# Fitting a nanobody to a DUF2958 protein, side chain by side chain

A tryptophan sits on a β-strand of the DUF2958 domain-containing protein from *Halarsenatibacter silvermanii*, with a second tryptophan just two positions along. These rings belong to a site built from strands, loops and bits of helix, where greasy side chains mingle with charged ones. That site was the target for a 119-residue nanobody (VHH).

Target sequence, possibly one domain of the full protein: MQLLTGEMRERLPTPEEIREEDDPKALAKFFHPTSGWSWYATAFDPEREIFLGLVDGQFLEYGTFSLAELEKASGALGLGVERDRFFDPLPISKLREKLERGEHV

Starting nanobody: QVQLQESGGGLVQAGGSLRLSCAASGIDIEDYDMAWYRQTPGKQRERIAIIFIFGIPIYVDSVKGRFTISRDDAKNTMYLQMNSLIPEDTAVYYCNLIKFLIGGSESFWGRGTQVTVSS

Here is the predicted structure of the unmutated complex.
Amino acid sequence: MQLLTGEMRERLPTPEEIREEDDPKALAKFFHPTSGWSWYATAFDPEREIFLGLVDGQFLEYGTFSLAELEKASGALGLGVERDRFFDPLPISKLREKLERGEHV
Amino acid sequence: QVQLQESGGGLVQAGGSLRLSCAASGIDIEDYDMAWYRQTPGKQRERIAIIFIFGIPIYVDSVKGRFTISRDDAKNTMYLQMNSLIPEDTAVYYCNLIKFLIGGSESFWGRGTQVTVSS
């Protein structure tokens, strides 16, 4: 599965474009089916090919994660990271609340 | 071996300024997001500022406008300029480097430096 489409590259803001937003929107979700990890992108830097967003792993942490690392991932049964095509964008503050309560997003 | 060394802490009067430094050795900071945390006795450590590898900072509301995080990747050092200090800023300040990897995170911590703000 292509994680970052050309359409998404055009629609995702750069980190600089959202630098002054207090509560940016999560606009895309990636997930690793076998580990249960998820990544929620608020921005993408096309020069470095890195995302800014929320990482739901051992802890919820807002930071950077690379497209290349997501694309290299593999797990049990050869399953890699996938893009959630049904993800509805929402503010990071609301996303944190849902994730901390264990709600599906 | 990776080491992070904070410096620049100390005693300062309310309204004053301090500049904290975090010098890294054994690792190149250019590959990491970098943050400052602080902790008072009996409370959990809180992240007060982070600067991403593309140089954009984020602050918690209690320090926004007063503190400035910066990084100098050529000197392998991160800074925290702390202005308009108030007694509530009294804490141990820790620097943190973090990189998210698939299946985990890579994180390093400094030993901390005490900041005491007297009225």
């Amino acid at each position: 599965m292509q994680l970052l489409t050309g359409e998404m590259r055009e629609r995702l803001p750069t980190p600089e474009e959202i630098r002054e937003e207090d509560d940016p929107k999560a606009l895309a979700k990636f997930f690793h089916p076998t580990s249960g990890w998820s990544w929620y992108a608020t921005a993408f830097d096309p020069e470095r090919e890195i995302f800014l967003g929320l990482v739901d792993g051992q802890f919820l942490e807002y930071g950077t994660f690379s497209l290349a690392e997501l694309e290299k991932a593999s797990g049990a049964l050869g399953l890699g990271v996938e893009r959630d095509r049904f993800f509805d964008p929402l503010p990071i503050s609301k996303l944190r609340e849902k994730l901390e309560r264990g709600e599906h997003v | 071996q990776v080491q992070l060394q904070e410096s620049g802490g100390g005693l300062v009067q309310a309204g004053g300024s301090l500049r904290l430094s975090c010098a890294a050795s054994g690792i190149d900071i250019e590959d990491y997001d970098m943050a400052w945390y602080r902790q008072t006795p009996g409370k959990q450590r809180e992240r007060i500022a982070i600067i991403f590898i593309f140089g954009i900072p984020i602050y918690v509301d209690s320090v926004k406008g007063r503190f400035t995080i910066s990084r100098d990747d050529a000197k392998n050092t991160m800074y925290l300029q702390m202005n308009s200090l108030i007694p509530e800023d009294t804490a141990v300040y820790y620097c943190n480097l973090i990189k998210f990897l698939i299946g985990g995170s890579e994180s390093f911590w400094g030993r901390g430096t005490q900041v005491t703000v007297s009225s």

Residues are numbered sequentially along each chain, not by an antibody scheme. All structures and effects on binding came from a computer model, and none was measured.

In the starting complex, the binder's CDR1 residue D33 hydrogen-bonded to the side chain and backbone of the target's T64. In CDR2, F52 lay across the target's L52, Y62, G63 and T64. In CDR3, F100 rested on the target's V55, E61 and G63, while I102 reached its W39, E69, L70 and A73. A script chose the mutations, all in the binder, and each design was built on and compared with the running best.

## Design 1: I53V and F54M

Together, the CDR2 mutations I53V and F54M were predicted to be highly advantageous. The shorter V53 still touched the target's I50, as isoleucine had. Position 54 changed more: phenylalanine had pressed on the target's P15, L52 and T64, whereas methionine kept P15 and turned toward R48 and I50.

A flexible, unbranched side chain may follow that surface better than a rigid ring, though the mutations shared the credit. In CDR3, I102 picked up the target's H32, and F100 left its G63. This became the running best.

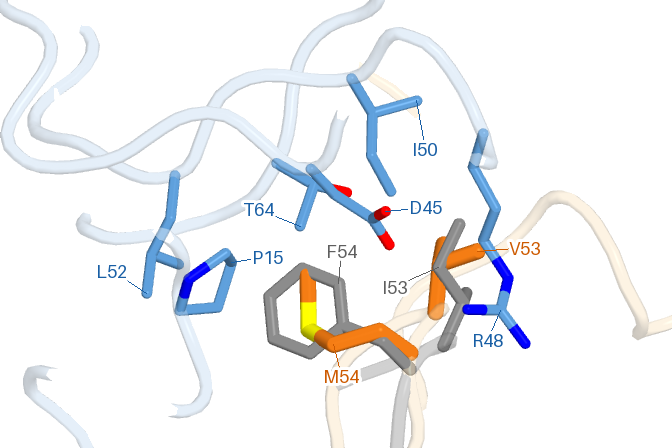
F54M and I53V near the target's P15, R48, I50, L52 and T64, with old side chains in gray, new ones in orange and target residues in blue. Each close-up shows one of several predicted models, with close polar atoms joined by dashes; some don't hold up in repeat predictions, and the text doesn't count them.

## Design 2: I58P and G104I

Combining I58P with G104I was predicted to be severely damaging. I58 in CDR2 had leaned on the target's Y62, and G104 in CDR3 had only grazed its W37. The model could not place the mutant reliably, leaving no new contacts to read. Proline removes a backbone hydrogen-bond donor and isoleucine restricts a backbone that glycine leaves free, so either might have distorted the binder.

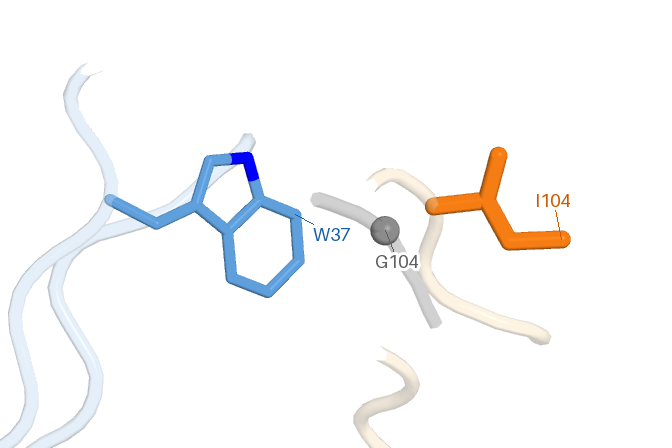
G104I beside the target's W37.

## Design 3: F100N and L101Y

F100N and L101Y, neighbors in CDR3, were predicted to be damaging. The ring of F100 had covered the target's V55 and E61; asparagine gave that up for a hydrogen bond to the backbone of the target's T64. Y101 touched the target's E69, as leucine had.

Elsewhere, the binder's R47 and K64 formed salt bridges with the target's E61 and D22 respectively, and I56 reached its E16. These gains apparently did not make up for the lost ring, although the tyrosine may also have cost something.

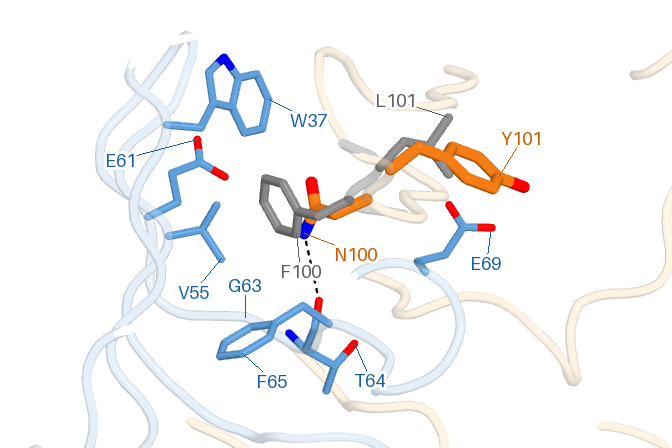
F100N and L101Y with the target's V55, E61, T64 and E69.

## Design 4: G104S and S105A

The prediction for G104S with S105A was advantageous. Both CDR3 positions merely brushed the target's W37, before and after, so their own contacts did not explain the gain. Nearby, the binder's I102 added the target's V81, which may reflect a small shift in the loop. Both mutations joined the running best.

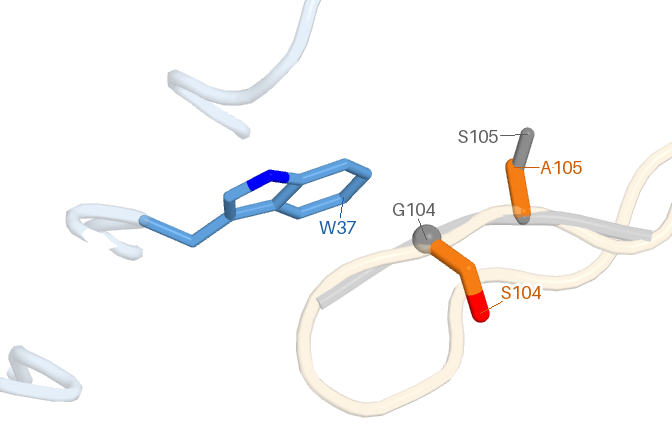
G104S and S105A next to the target's W37.

## Design 5: M54F and G103L

Pairing M54F with G103L was predicted to be damaging. The restored phenylalanine went back to the target's P15, L52 and T64, leaving R48 and I50, and the binder's V53 also lost the target's I50. In CDR3, leucine settled against the target's H32, S35, W37 and W39, a patch that glycine had hardly reached.

The binder's I102 let go of the target's H32 and V81 but gained a backbone hydrogen bond to E69, and the binder's Y37 bonded to the target's E61. Since leucine seemed a good match for the aromatic patch, the reversal at 54 was the likelier cause.

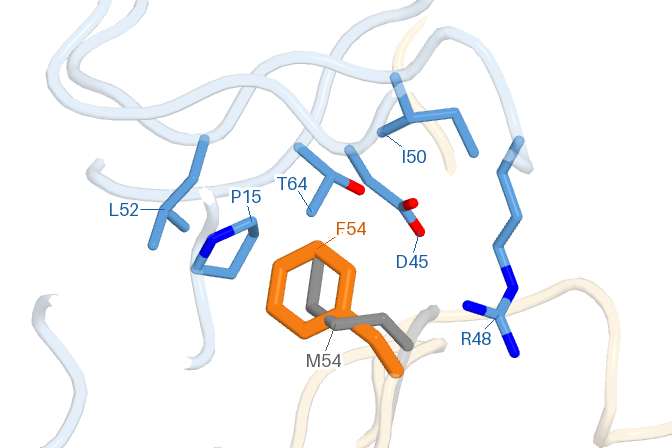
M54F among the target's P15, R48, I50, L52 and T64.

## Design 6: F52T and F100L

Swapping two rings through F52T and F100L was predicted to be very damaging. The binder's F52 had spanned the target's L52, Y62, G63 and T64, and F100 had covered its V55 and E61. No dependable binding pose emerged for the mutant. Broad, flat side chains plausibly suit these strands, especially over the target's G63, where the absence of a side chain leaves room for a ring.

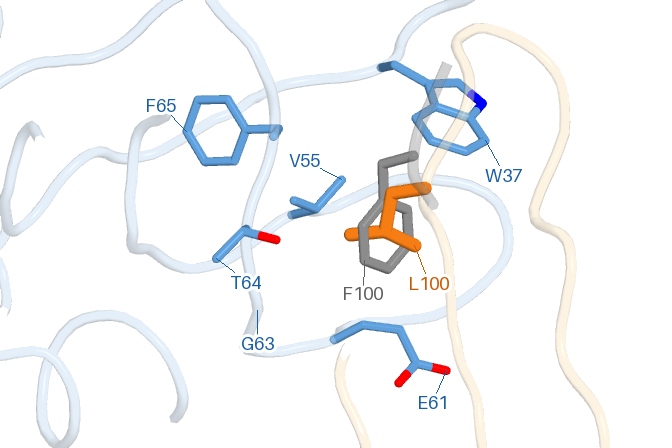
F100L near the target's W37, V55 and E61.

## Design 7: D33N, F52L and P57A

D33N, F52L and P57A were predicted to be heavily damaging as a set, and the model again failed to settle on a complex. Asparagine removed the charge from the binder's hydrogen-bonding partner for the target's T64, and leucine replaced the ring beside it. The binder's P57 had scarcely met the target's R19, but may have helped shape CDR2. The blame could not be divided.

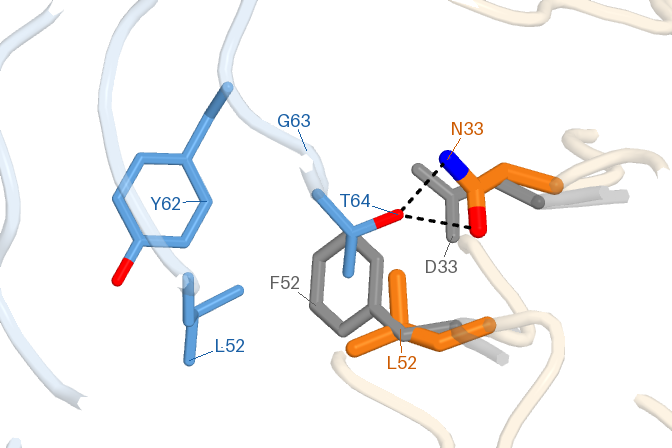
F52L and D33N by the target's L52, Y62, G63 and T64.

## Design 8: D33H, F100L and L101H

For D33H, F100L and L101H, the predicted effect was strongly damaging. The original residues had engaged the target at T64, at V55 and E61, and at E69, respectively, and their replacements gave no trustworthy pose. Histidine is bulkier than aspartate and might not reproduce its hydrogen bonds, but either CDR3 mutation could also have been responsible.

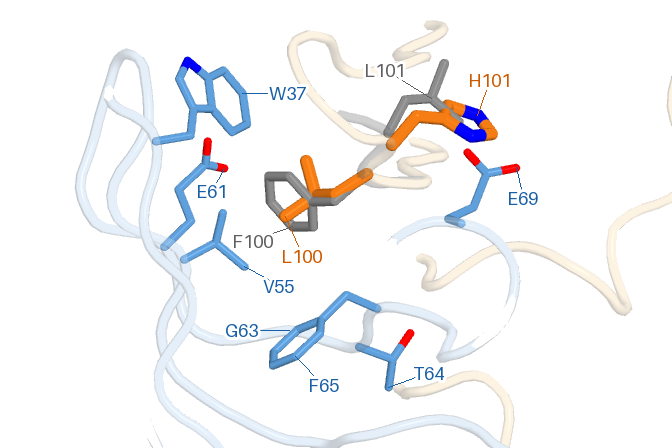
F100L and L101H laid onto the earlier design's pose, with the target's V55, E61 and E69.

## Design 9: I56V and L101I

Though chemically conservative, I56V and L101I were predicted to be severely damaging. V56 in CDR2 kept isoleucine's contacts with the target's P15 and R19. In CDR3, L101 had rested on the target's E69, but I101 only skimmed E69 and W37, and neighboring I102 lost the target's H32 and V81.

Isoleucine branches closer to the backbone than leucine and may have shifted the loop. Even so, the contact changes seemed modest for so large a drop.

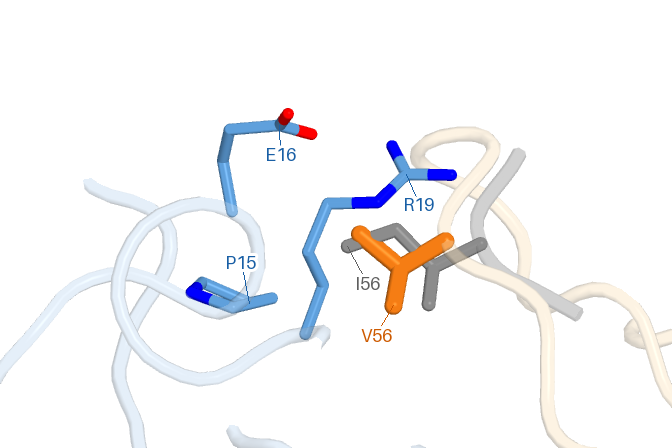
I56V against the target's P15, E16 and R19.

## Design 10: I98L, I102G and G103I

The CDR3 trio I98L, I102G and G103I was predicted to be advantageous. In effect, the isoleucine moved one place along the loop. At 102 it had touched the target's H32, W39, E69, L70, A73 and V81, contacts that glycine largely surrendered. At 103 it nestled against the target's H32, S35, W37 and W39, where tryptophan rings offer a broad surface for a hydrophobic side chain.

L98 pressed on the target's E61, which I98 had only grazed. The binder's F100 added the target's W37 and R47 formed a salt bridge with E61, while L101 left E69. Engaging both tryptophans may have outweighed the losses, though no mutation was tested alone. All three were carried into the running best.

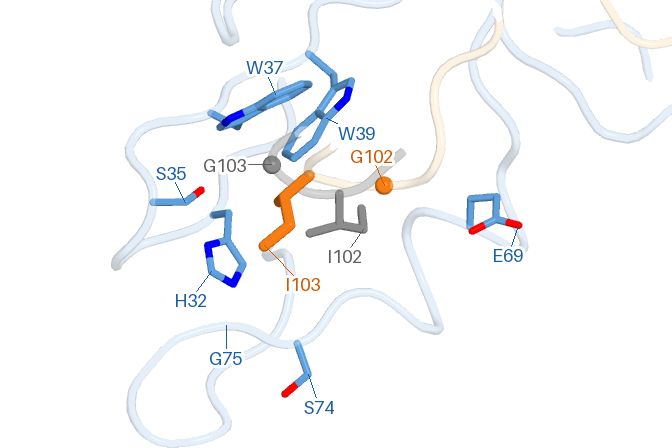
I102G and G103I with the target's H32, S35, W37, W39 and E69.

## Design 11: I103L and S107A

I103L with S107A was predicted to be tolerated, leaving binding about the same. Leucine kept the target's H32, W37 and W39 but not S35, and position 107 had no consistent partner in either form. The binder's L98 and F100 also reached the target's F59. The aromatic patch seemed to accept either branched side chain, and the running best stayed as it was.

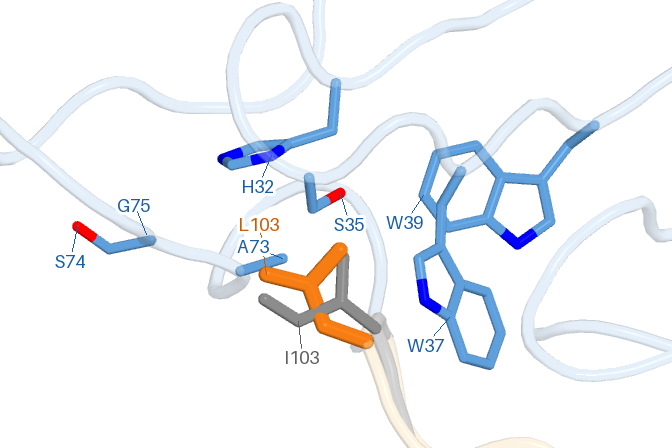
I103L facing the target's H32, S35, W37 and W39.

## Design 12: M54F and G102P

M54F, this time with G102P, was predicted to be damaging. As in design 5, phenylalanine traded the target's R48 and I50 for L52 and T64, and V53 lost its contact too. Proline met the target's E69 and A73 more firmly than glycine had, while the binder's I103 slid off the target's W39 and gained A73.

The repeat strengthened the case for methionine at 54, although a stiffer CDR3 could have contributed.

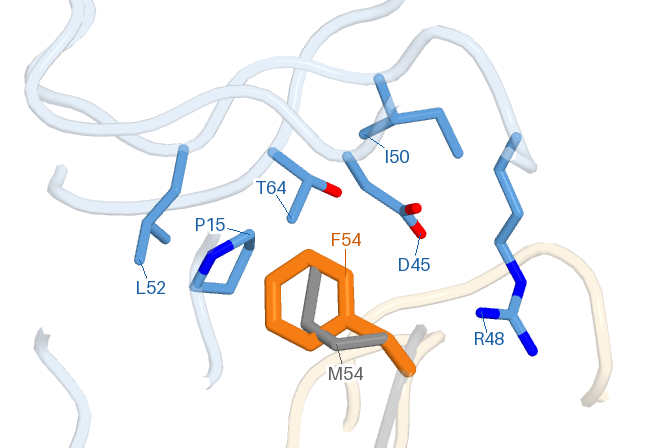
M54F with the target's P15, R48, I50, L52 and T64.

## Design 13: I50L, F52A and F100L

The model predicted I50L, F52A and F100L to be damaging. Alanine at 52 barely reached the target's L52 and T64, abandoning most of the ring's footprint. L100 held the target's W37 and V55 but not E61, which L98 also lost.

The binder's L50 now leaned on the target's Y62, which isoleucine had only brushed. M54 reached the target's T64, L101 regained E69 and R47 lay against E61. These additions may have softened the loss of both rings.

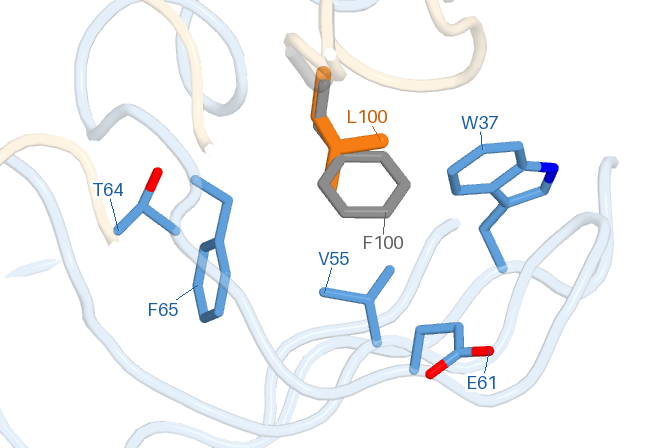
F100L alongside the target's W37, V55 and E61.

## Design 14: F52P and F100L

With F52P and F100L, the prediction was very damaging. Proline retained only the target's L52, leaving Y62, G63 and T64, and L100 retained only its V55. The binder's L98 came away from the target's E61, and M54 picked up D45. The smaller side chains probably left too much of the strands uncovered, and proline may also have strained CDR2.

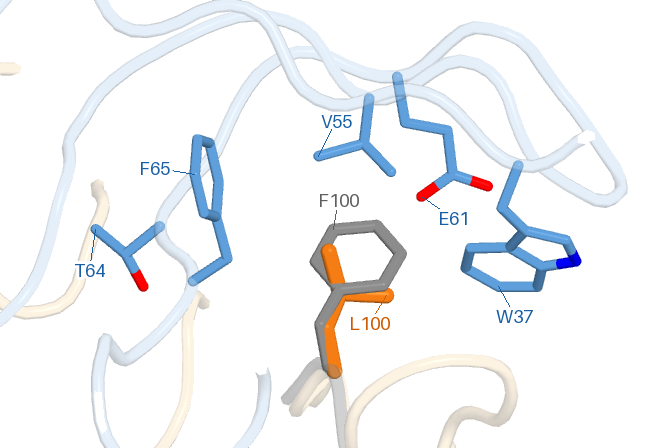
F100L close to the target's W37, V55 and E61.

## Design 15: M54N and L98F

M54N and L98F were predicted to be strongly damaging. Where methionine had fitted against the target's P15, R48 and I50, the shorter, polar asparagine made only glancing contact with P15, D45 and R48. F98 kept the target's E61 and added F59, and F100 gained F65.

Because CDR3 gained contacts, the lost hydrophobic reach at 54 was the more natural explanation, though the larger ring at 98 was not ruled out.

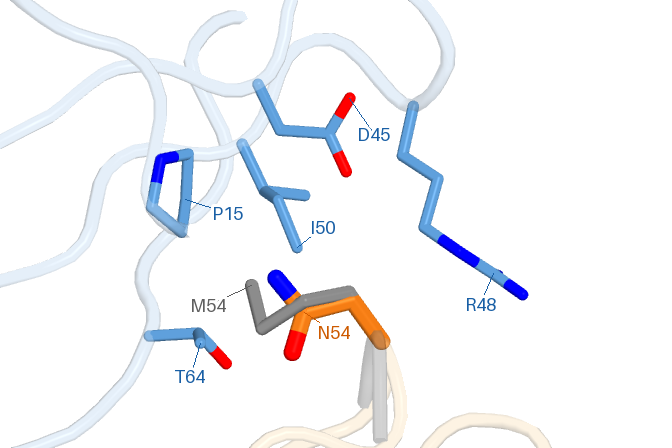
M54N near the target's P15, D45, R48 and I50.

## Design 16: F52W and I103M

The combination of F52W and I103M was predicted to be damaging. Tryptophan touched the same target residues as phenylalanine, but the binder's I58 lost the target's Y62, and R47 lost a hydrogen bond to that tyrosine's backbone. The larger ring may have crowded its neighbors.

M103 kept the target's H32, W37 and W39 while exchanging S35 for A73 and S74. It might have fitted less snugly than a branched side chain, but the two effects could not be separated.

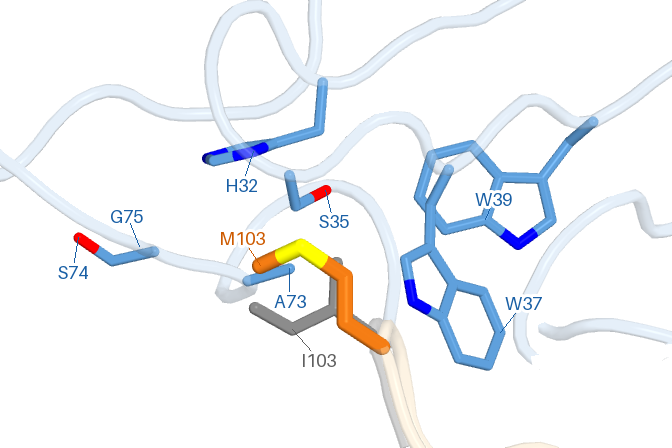
I103M among the target's H32, S35, W37, W39, A73 and S74.

## Design 17: D33S, I56N and I58V

D33S, I56N and I58V were together predicted to be severely damaging, with no reliable pose. Serine shortened the binder's link to the target's T64, asparagine put a polar group where isoleucine had met the target's P15 and R19, and valine trimmed the side chain that had lain on its Y62. Any of these could have loosened the interface.

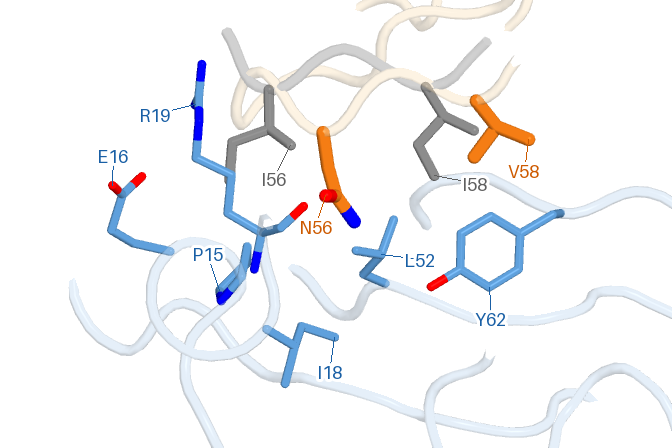
I56N and I58V with the target's P15, R19 and Y62.

## Design 18: I50R and I103L

I50R and I103L were predicted to be tolerated, with little net change. The binder's I50 had barely met the target's Y62, whereas arginine lay against its E61 and formed a salt bridge. L103 again held the target's H32, W37 and W39, and the binder's L98, F100 and A105 reached its F59.

Meanwhile, F100 lost the target's E61, and R47 lost its hydrogen bond to the Y62 backbone. Gains and losses may simply have cancelled, and neither mutation was kept.

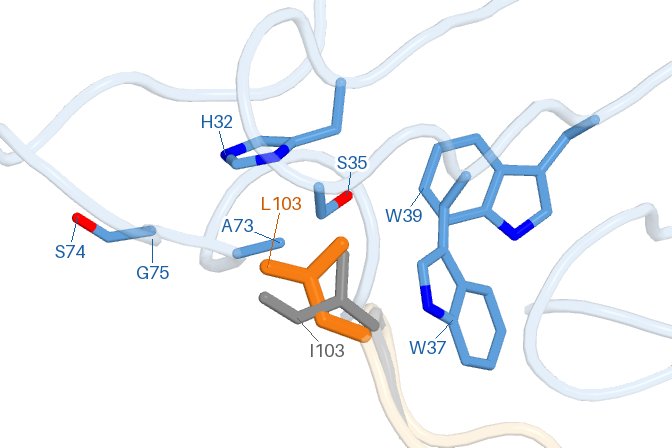
I103L beside the target's H32, S35, W37 and W39.

## What this target wants

Design 10 was the best overall, carrying I53V, F54M, I98L, I102G, G103I, G104S and S105A. It was predicted to bind far better than the starting nanobody, with a confidently modelled interface.

Final nanobody: QVQLQESGGGLVQAGGSLRLSCAASGIDIEDYDMAWYRQTPGKQRERIAIIFVMGIPIYVDSVKGRFTISRDDAKNTMYLQMNSLIPEDTAVYYCNLLKFLGISAESFWGRGTQVTVSS

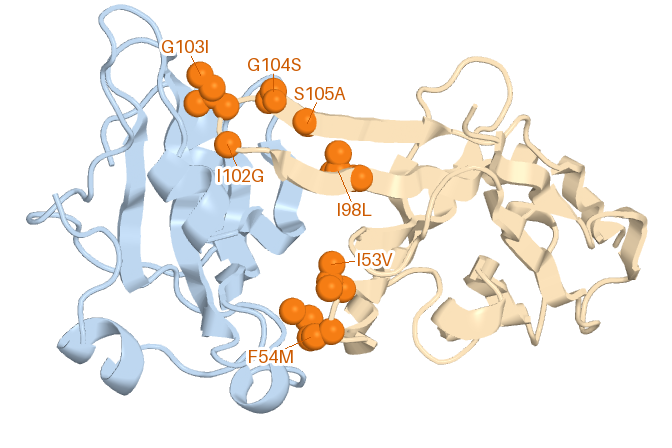
The whole final complex, with the target in pale blue, the binder in pale orange and side chains that differ from the start as orange spheres.

Across the target's strands, the predictions favored phenylalanine at binder position 52, over the target's L52, Y62, G63 and T64, and at 100, over its W37, V55 and E61. They also favored keeping the binder's D33 bonded to the target's T64. Every design that altered one of these fared worse, though always alongside other mutations.

In the rest of CDR2, they favored methionine at 54 for the target's P15, R48 and I50, valine beside it at 53, and isoleucines at 56 and 58 for the target's P15, R19 and Y62. In CDR3, they favored isoleucine or leucine at 103 against the target's H32, W37 and W39, flanked by small residues, and leucine at 98 against its E61. The binder's framework residues R47 and K64 supplied salt bridges to the target's E61 and D22, although new salt bridges did not guarantee a gain.

The changes to avoid, on these predictions, were shrinking either phenylalanine, enlarging the one at 52, putting phenylalanine or asparagine at 54, and introducing proline at 52, 58 or 102. Overall, the model favored well-fitted hydrophobic side chains across the strands and the tryptophan pair, with the hydrogen bonds to the target's T64 left intact.